The target is a nuclease from Pseudomonadota, an enzyme that cuts nucleic acids, and the sequence shown may be just one domain of it. The site is a patch of strands and loops formed by the start of the chain and a stretch near its middle. The binder is a helical minibinder of 75 residues.

Target sequence: MLAQGRVVGVSDGDTLTVLGSNKRNYKIRLQGIDAPETKQAHGQKCKEMLMTRAVNLTADVEAYKLDRYGRVVAKITVEGNDVALEQIKAGCGWHYSAYAKEQSANDQAAYAAAEKQARKSKRGLWRDKEPQAPWDFRKQQP

Starting binder: MEEEREEYYLRLLRRLSNQADEYLKRAESSTSGKARERAEELLEIILEFLEWVKSSTKSEKIIKRIEKILKKYRR

A model of the two together, with the target as the first chain:
């Protein structure tokens, strides 16, 4: 654990807010996952699922970097569970390989396997015949 | 096991320190007031996050590393 704080909010299926012990809010972007946008199919349901996993609970924060929007890109663990991995298992995100080089080999393998199993089991967003990736959805927004 | 985890966290802190260096350089070299303000804002977020990590940990190695990093930006 690098830092610890309470999850006080969720913005979407891969973004949450942690209240630090210094009484500051930190916007956290979960590493290794790209979740449906809130206006995208499954987006609201996946946001609500992350809220259930994390809101009002203590999170362990393992930060990797700050992105250009001021979000802390991090692995978040709540009650011993990697919340991004659990979202992928439930069909609430893609393992986003463009950022996988910063993940440990074990995490990369776990995230990839979780996506494969979620696809096979048609969980969450994988119930759709051809689910639209969030990076394609974002390109189509004027 | 604890030693391995500490070395992993020290590498993460090095990454954040390198980012802080980059934002400081951008702020110092910027000719645009908006670009300078943005770089300074991002630097402040990293430094405050490092203070949060320092307050969260009992590891003397992590604390000392953060103190060394923060000295670079003390004004």
């Amino acid at each position: 654990m690098l830092a610890q704080g309470r999850v006080v909010g969720v913005s979407d299926g891969d973004t949450l807010t942690v209240l630090g012990s210094n009484k500051r809010n930190y916007k956290i972007r979960l590493q290794g996952i790209d979740a449906p946008e809130t206006k995208q199919a499954h987006g609201q349901k996946c946001k609500e699922m992350l809220m259930t996993r994390a809101v009002n609970l203590t999170a362990d924060v393992e930060a990797y970097k700050l992105d250009r929007y001021g979000r802390v890109v991090a692995k978040i663990t709540v009650e011993g569970n990697d919340v991004a991995l659990e979202q992928i298992k439930a069909g609430c995100g893609w393992h986003y390989s463009a950022y996988a080089k910063e993940q440990s080999a074990n995490d990369q393998a776990a995230y990839a396997a979780a996506e494969k199993q979620a696809r096979k089991s048609k969980r969450g967003l994988w119930r759709d015949k051809e689910p639209q990736a969030p990076w394609d959805f974002r390109k189509q927004q004027p | 096991m604890e030693e391995e985890r500490e070395e992993y966290y020290l590498r993460l802190l090095r990454r954040l320190s390198n980012q802080a260096d980059e934002y400081l350089k951008r702020a110092e070299s910027s000719t645009s007031g908006k670009a300078r303000e943005r770089a300074e804002e991002l630097l402040e977020i990293i430094l405050e996050f490092l203070e949060w990590v320092k307050s969260s940990t009992k590891s003397e190695k992590i604390i000392k590393r953060i103190e060394k990093i923060l000295k670079k930006y003390r004004r």

Every structure and binding verdict here is computed, and none is measured. Mutations are always in the binder, and the residues they contact belong to the target.

## Round 1: L12T

L12, in helix 1, rests against target L2, E62 and Y64. What does L12T do?

Result: Predicted binding is stronger, and L12T is kept. The threonine contacts target A63 and Y64 and hydrogen bonds to the A63 backbone. A small polar side chain may suit this exposed strand edge better than leucine.

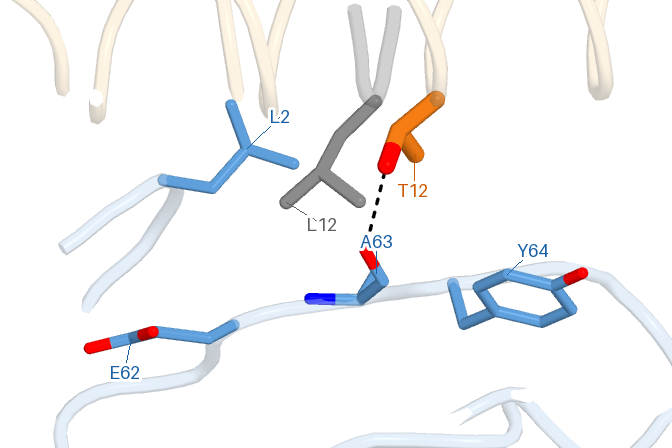
L12T beside target L2, E62, A63 and Y64, with the old side chain gray, the new one orange and target residues blue. The close-ups each come from a single predicted structure, whose polar contacts are dashed; the description keeps to bonds found in a majority of the models.

## Round 2: F49I

F49, in helix 2, lies against target Y26, A63 and V72. How does F49I compare with the best design so far?

Result: It scores far below. Isoleucine reaches Y26 and V72 but not A63, and binder T12 loses its hold on A63 too. Hydrophobicity alone seems insufficient here without the breadth of the ring.

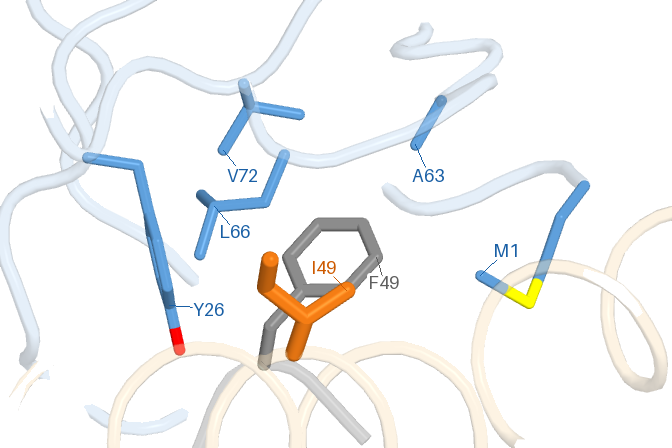
F49I with target M1, Y26, A63, L66 and V72.

## Round 3: R38K+F49N

R38, in helix 2, hydrogen bonds to the backbone of target R68 and Y69, while F49 covers Y26, A63 and V72. What follows from R38K+F49N?

Result: The predicted effect is strongly negative. Both new side chains only graze the target. Given round 2, a small polar residue on the hydrophobic patch is the likelier cause, though the mutations are not separated.

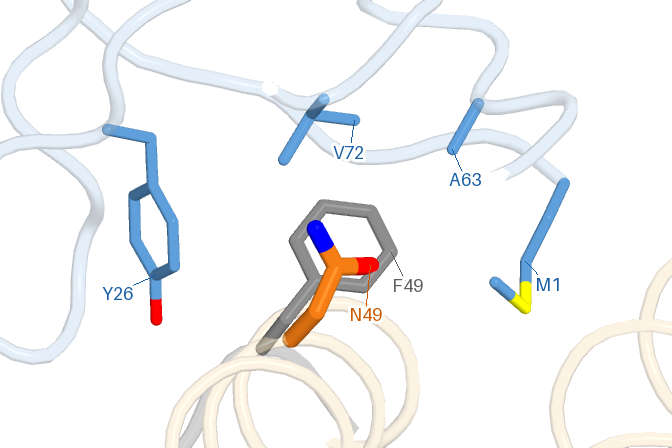
F49N with target M1, Y26, A63 and V72.

## Round 4: I46M+F49H

I46, in helix 2, touches target L66, near the patch under F49. How does I46M+F49H fare?

Result: Predicted binding is much weaker. Methionine still meets L66, but histidine retains only A63, and binder T12 loses its contacts. A smaller, more polar ring probably cannot stand in for phenylalanine, although I46M may contribute.

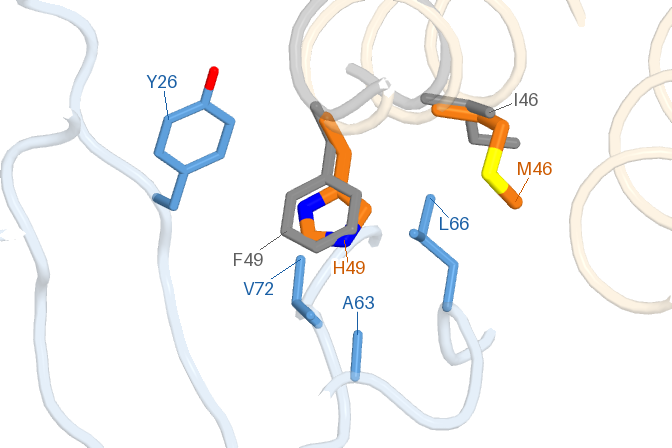
F49H and I46M with target Y26, A63, L66 and V72.

## Round 5: T12V+I45V

T12 bonds to the backbone of target A63 and touches Y64, and I45, in helix 2, contacts L66 and G70. What happens with T12V+I45V?

Result: The pair is expected to reduce affinity. V12 touches target L2, A63 and Y64 but has no hydroxyl for the hydrogen bond, and the shorter V45 no longer reaches G70. Either loss could be responsible.

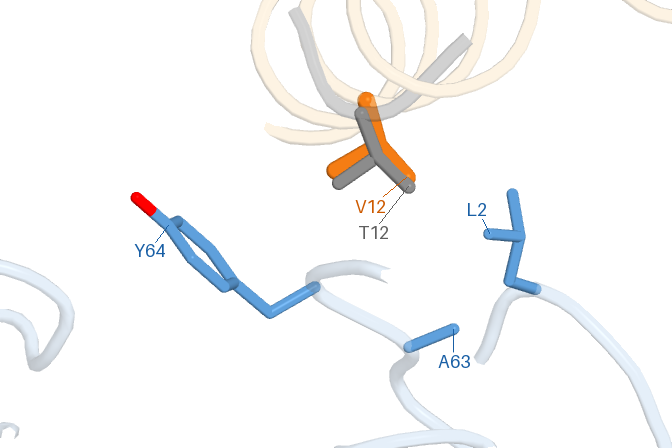
T12V with target L2, A63 and Y64.

## Round 6: L16F+E48N

L16, in helix 1, touches target K65. E48, in helix 2, forms a salt bridge with R24 and has backbone hydrogen bonds with N22 and Y26. What is the effect of L16F+E48N?

Result: Predicted binding is improved, and both mutations join L12T in the best design so far. F16 spreads across target A63, Y64, K65 and L66. N48 keeps the backbone bonds and leans on R24 without a salt bridge, while binder T12 loses its A63 and Y64 contacts. The ring's wider coverage is a plausible source of the gain, but neither mutation is tested alone.

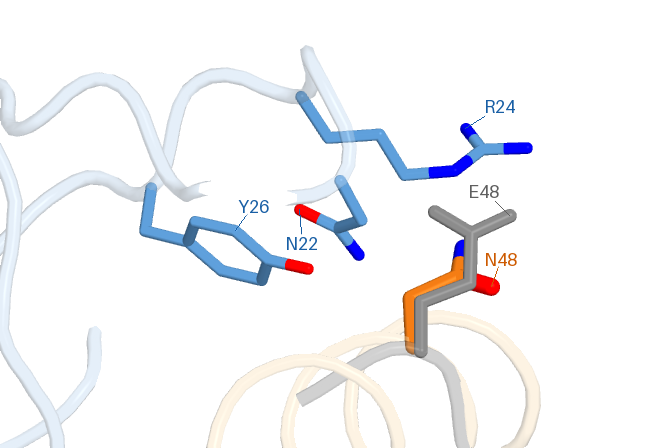
E48N with target N22, R24 and Y26.

## Round 7: F16H+L42I

F16 spans target A63 through L66, and L42, in helix 2, sits against L66. Where does F16H+L42I rank?

Result: It scores far below the best design so far. Histidine touches only K65, and isoleucine shifts to R68. Both positions let go of target L66, which suggests that covering this leucine matters.

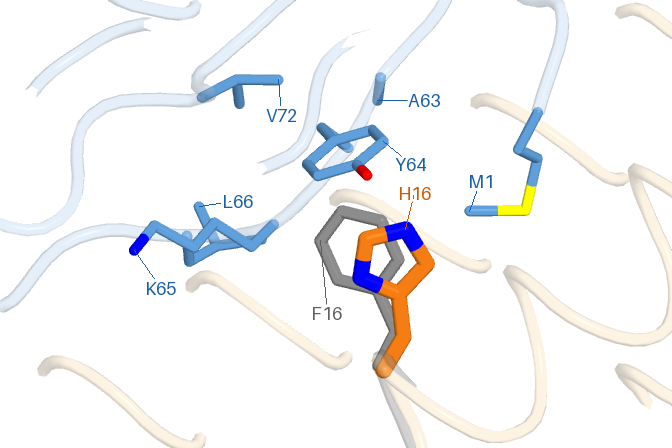
F16H with target M1, A63, Y64, K65, L66 and V72.

## Round 8: Y8R+L42V

Y8, in helix 1, only brushes target E62, and L42 contacts L66. What does Y8R+L42V change?

Result: Predicted binding is reduced. R8 forms a salt bridge with E62, but binder R5 loses its own, so one bridge merely replaces another. Valine hardly reaches L66, which may explain the decline.

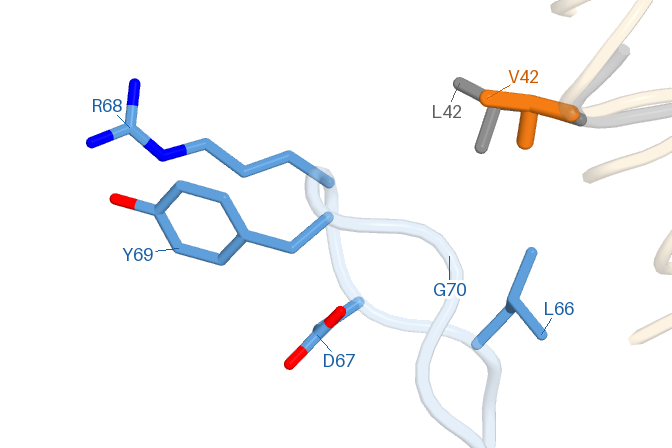
L42V with target L66, D67, R68, Y69 and G70.

## Round 9: S56Q

S56, in helix 2, touches target A3 and hydrogen bonds to the Q4 backbone. How does S56Q compare?

Result: Predicted binding is essentially unchanged, and the mutation is not kept. Glutamine preserves both contacts and adds a bond to target S21. Binder W52 meanwhile loses its bond to Q4 and gains one to S21, so the changes may cancel.

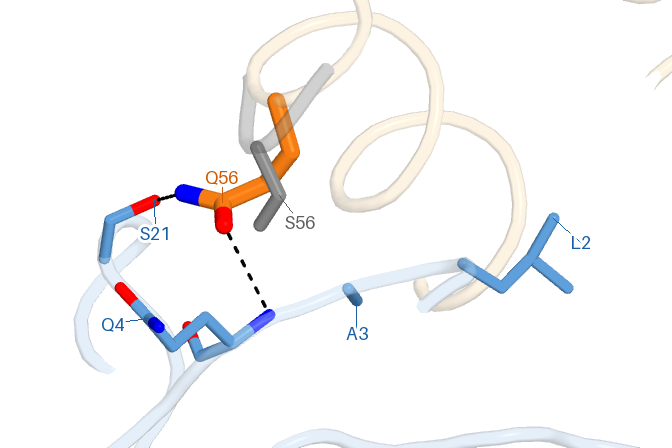
S56Q with target L2, A3, Q4 and S21.

## Round 10: E51D+V53P

In helix 2, E51 grazes target N22 and V53 rests on L2. What comes of E51D+V53P?

Result: These mutations are expected to reduce affinity sharply. D51 remains marginal, P53 meets M1 instead of L2, and binder Y9 loses its bond to the M1 backbone. Proline lacks the amide hydrogen a helix relies on, so distortion of helix 2 is a likely cause.

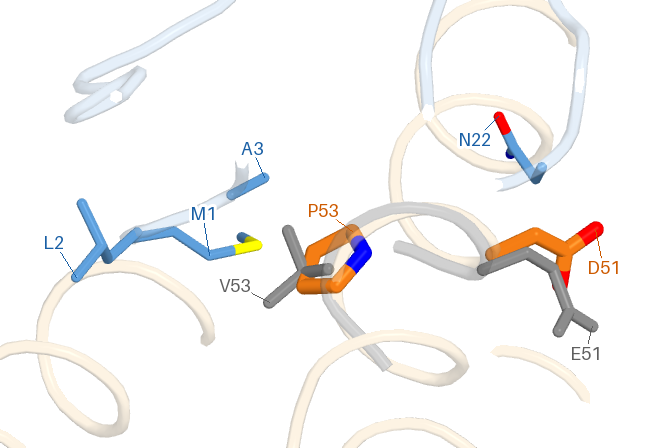
V53P and E51D with target M1, L2, A3 and N22.

## Round 11: Y9H+R15Y+L42N+I45Y

In helix 1, Y9 touches target M1, L2 and E62, with hydrogen bonds to M1 and E62, and R15 lies along Y64 and bonds to its backbone. L42 and I45 both contact L66, and I45 also meets G70. How does Y9H+R15Y+L42N+I45Y do?

Result: The predicted effect is strongly negative. H9 holds only M1, and Y15 and N42 make no lasting contact. Y45 reaches target Y26, L66 and V72 and bonds to the G70 backbone, but this apparently cannot offset the losses. No single mutation can be blamed.

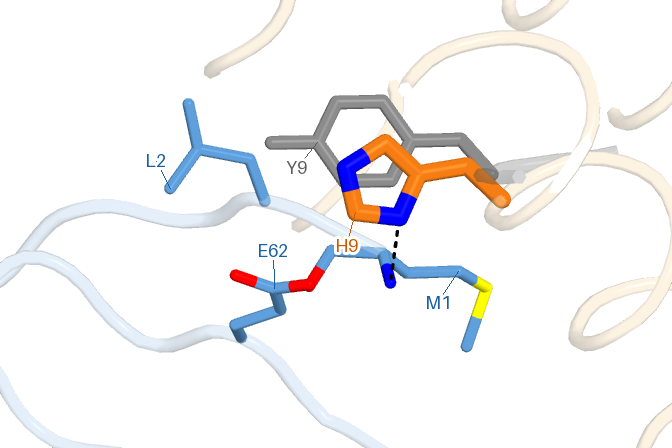
Y9H with target M1, L2 and E62.

## Round 12: I62M

Binder I62, in helix 3, has no regular contact with the target. Does I62M make a difference?

Result: It scores about level and is dropped. Methionine just brushes target L2, probably too lightly to matter.

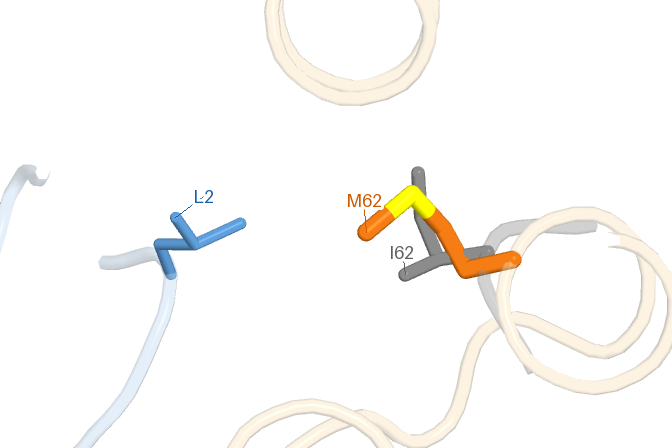
I62M with target L2.

## Round 13: R38H+S56V

R38 hydrogen bonds to the backbone of target R68, while S56 touches A3 and bonds to Q4. What does R38H+S56V bring?

Result: Predicted binding hardly moves, and neither mutation is adopted. Histidine preserves the R68 bond. Valine keeps A3 but gives up the Q4 bond, which therefore seems dispensable.

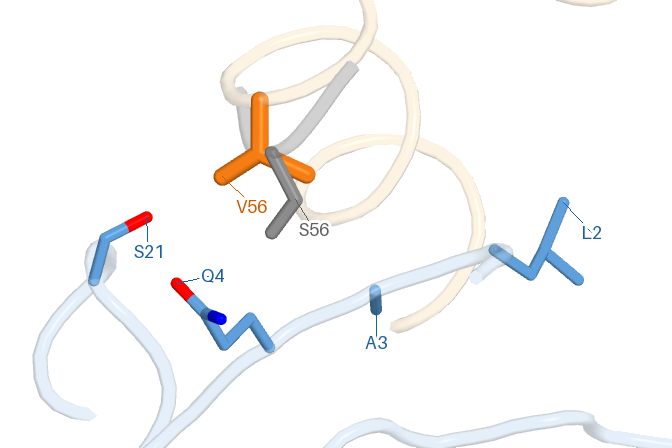
S56V with target L2, A3, Q4 and S21.

## Round 14: R5K+R38K+N48D+W52L

R5, in helix 1, pairs with target E62, R38 bonds to R68, and N48 contacts N22, R24 and Y26. W52, in helix 2, covers A3, Q4, V18, G20, S21, N22, Y26 and V61. What is the outcome of R5K+R38K+N48D+W52L?

Result: Predicted binding is about the same, so the best design so far stands. K5 keeps the salt bridge, D48 makes one with R24, and K38 loses the R68 bond. L52 touches only A3, G20 and Y26, but binder F49 gains A3 and V61, perhaps compensating. That R38K is tolerated here points further to F49N as the problem in round 3.

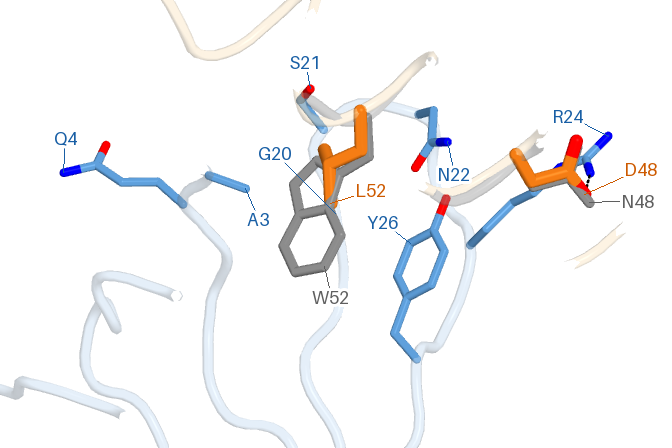
W52L and N48D with target A3, Q4, G20, S21, N22, R24 and Y26.

## Round 15: Y9N+V53Y

Y9 contacts target M1, L2 and E62, and V53 touches L2. How does Y9N+V53Y measure up?

Result: Predicted binding is far weaker. Y53 spreads over M1, L2 and A3 and bonds to the L2 backbone, yet N9 holds only M1. As in round 11, position 9 loses L2 and E62, a plausible cause, though the bulky Y53 could also fit poorly.

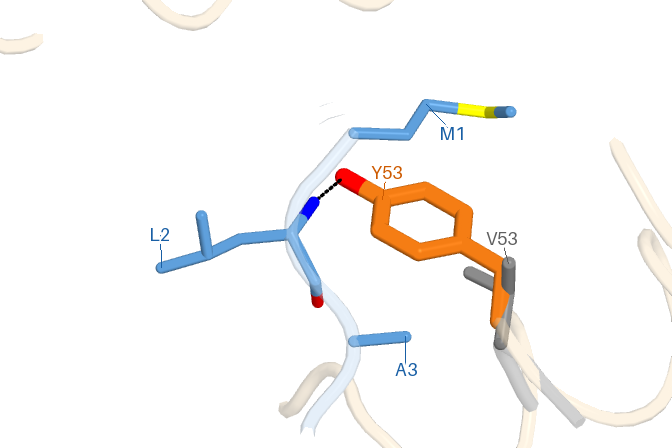
V53Y with target M1, L2 and A3.

## Round 16: R38H+W52L+S56Q+K58E

R38 bonds to target R68, W52 covers the broad patch around G20 and Y26, and S56 meets A3 and Q4. K58, in a binder loop, makes no lasting contact. What does R38H+W52L+S56Q+K58E do?

Result: The combination is expected to enhance affinity, and all four mutations are carried forward. H38 keeps the R68 bond, L52 touches G20, N22 and Y26, and Q56 lies against Q4 and bonds to its backbone. Binder F49 gains A3, while E58 stays off the target. The first three mutations each appeared in neutral rounds, and the contacts do not explain the gain.

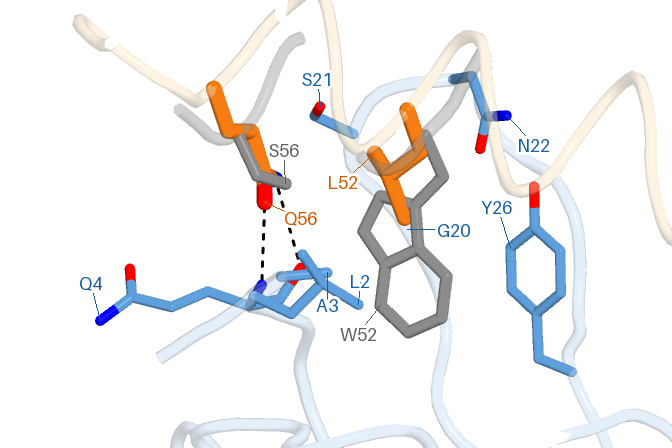
W52L and S56Q with target L2, A3, Q4, G20, S21, N22 and Y26.

## Round 17: T12D+R15Y+N48W+F49I

T12 and R15 both touch target Y64, N48 contacts N22, R24 and Y26, and F49 covers A3, Y26 and A63. How does T12D+R15Y+N48W+F49I compare?

Result: It scores far below the best design so far. D12 bonds to the M1 backbone, Y15 moves to K65, and W48 lies on R24 and Y26. I49 again misses A63, binder Y9 loses E62, and F16 loses L66. F49I was very costly alone, so it probably accounts for much of the drop.

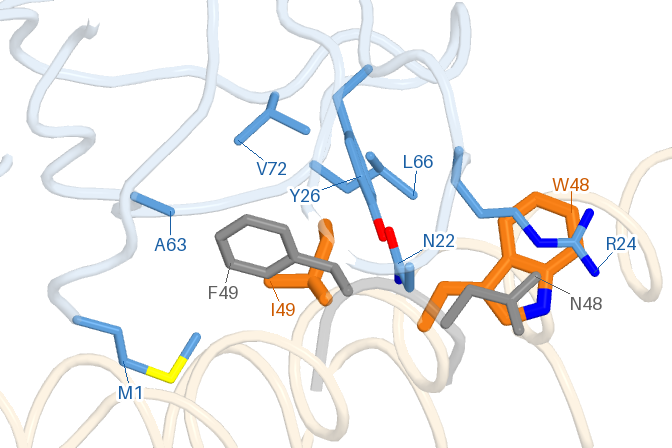
F49I and N48W with target M1, N22, R24, Y26, A63, L66 and V72.

## Round 18: R26I

Binder R26, in helix 1, has no consistent contact with the target. What is the effect of R26I?

Result: Predicted binding is about unchanged, and the mutation is not kept. Isoleucine makes no contact either, as fits a position outside the interface.

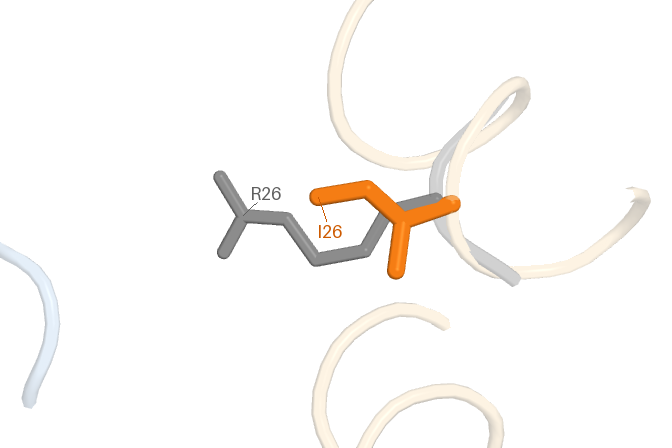
R26I, with no target residue near enough to be drawn.

## What the predictions favor

The best design overall comes from round 16 and carries L12T+L16F+R38H+E48N+W52L+S56Q+K58E. It scores far above the start, and its interface is predicted with confidence.

Final binder: MEEEREEYYLRTLRRFSNQADEYLKRAESSTSGKAREHAEELLEIILNFLELVKSQTESEKIIKRIEKILKKYRR

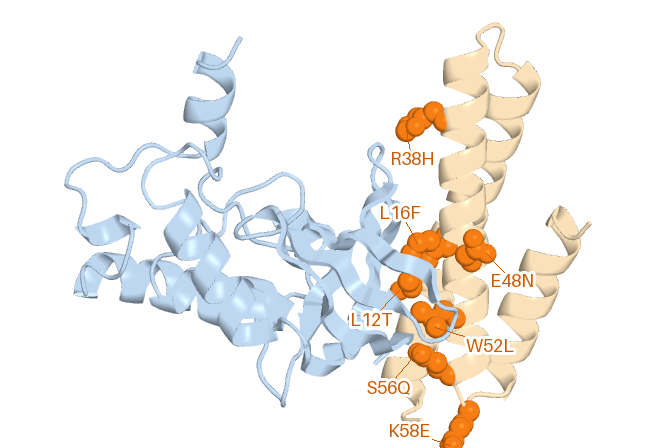
The final complex, with the target pale blue, the binder pale orange and side chains that differ from the start as orange spheres.

The predictions favor a binder that covers the target's exposed strands with aromatic and hydrophobic side chains. The clearest case is phenylalanine at binder position 49, against target Y26 and A63, since every design that replaces it scores far lower. Binder F16, L42, I45 and I46 surround target L66, and Y9 and V53 cover target L2, with Y9 also bonding to M1 and E62. Most evidence for these positions comes from combined mutations.

Polar side chains suit the exposed backbone and edges of the site. Threonine is favored over leucine at binder position 12, although its initial hydrogen bond does not persist. Binder R15, Q19, H38 and Q56 bond to the backbone of target Y64, L66, R68 and Q4, respectively. Positions 38, 48, 52 and 56 accept several residues, and salt bridges to target R24 and E62 appear optional.

The changes to avoid are replacing the rings at 9, 16 and 49 with smaller or more polar groups, pulling position 42 away from target L66, and placing proline in helix 2.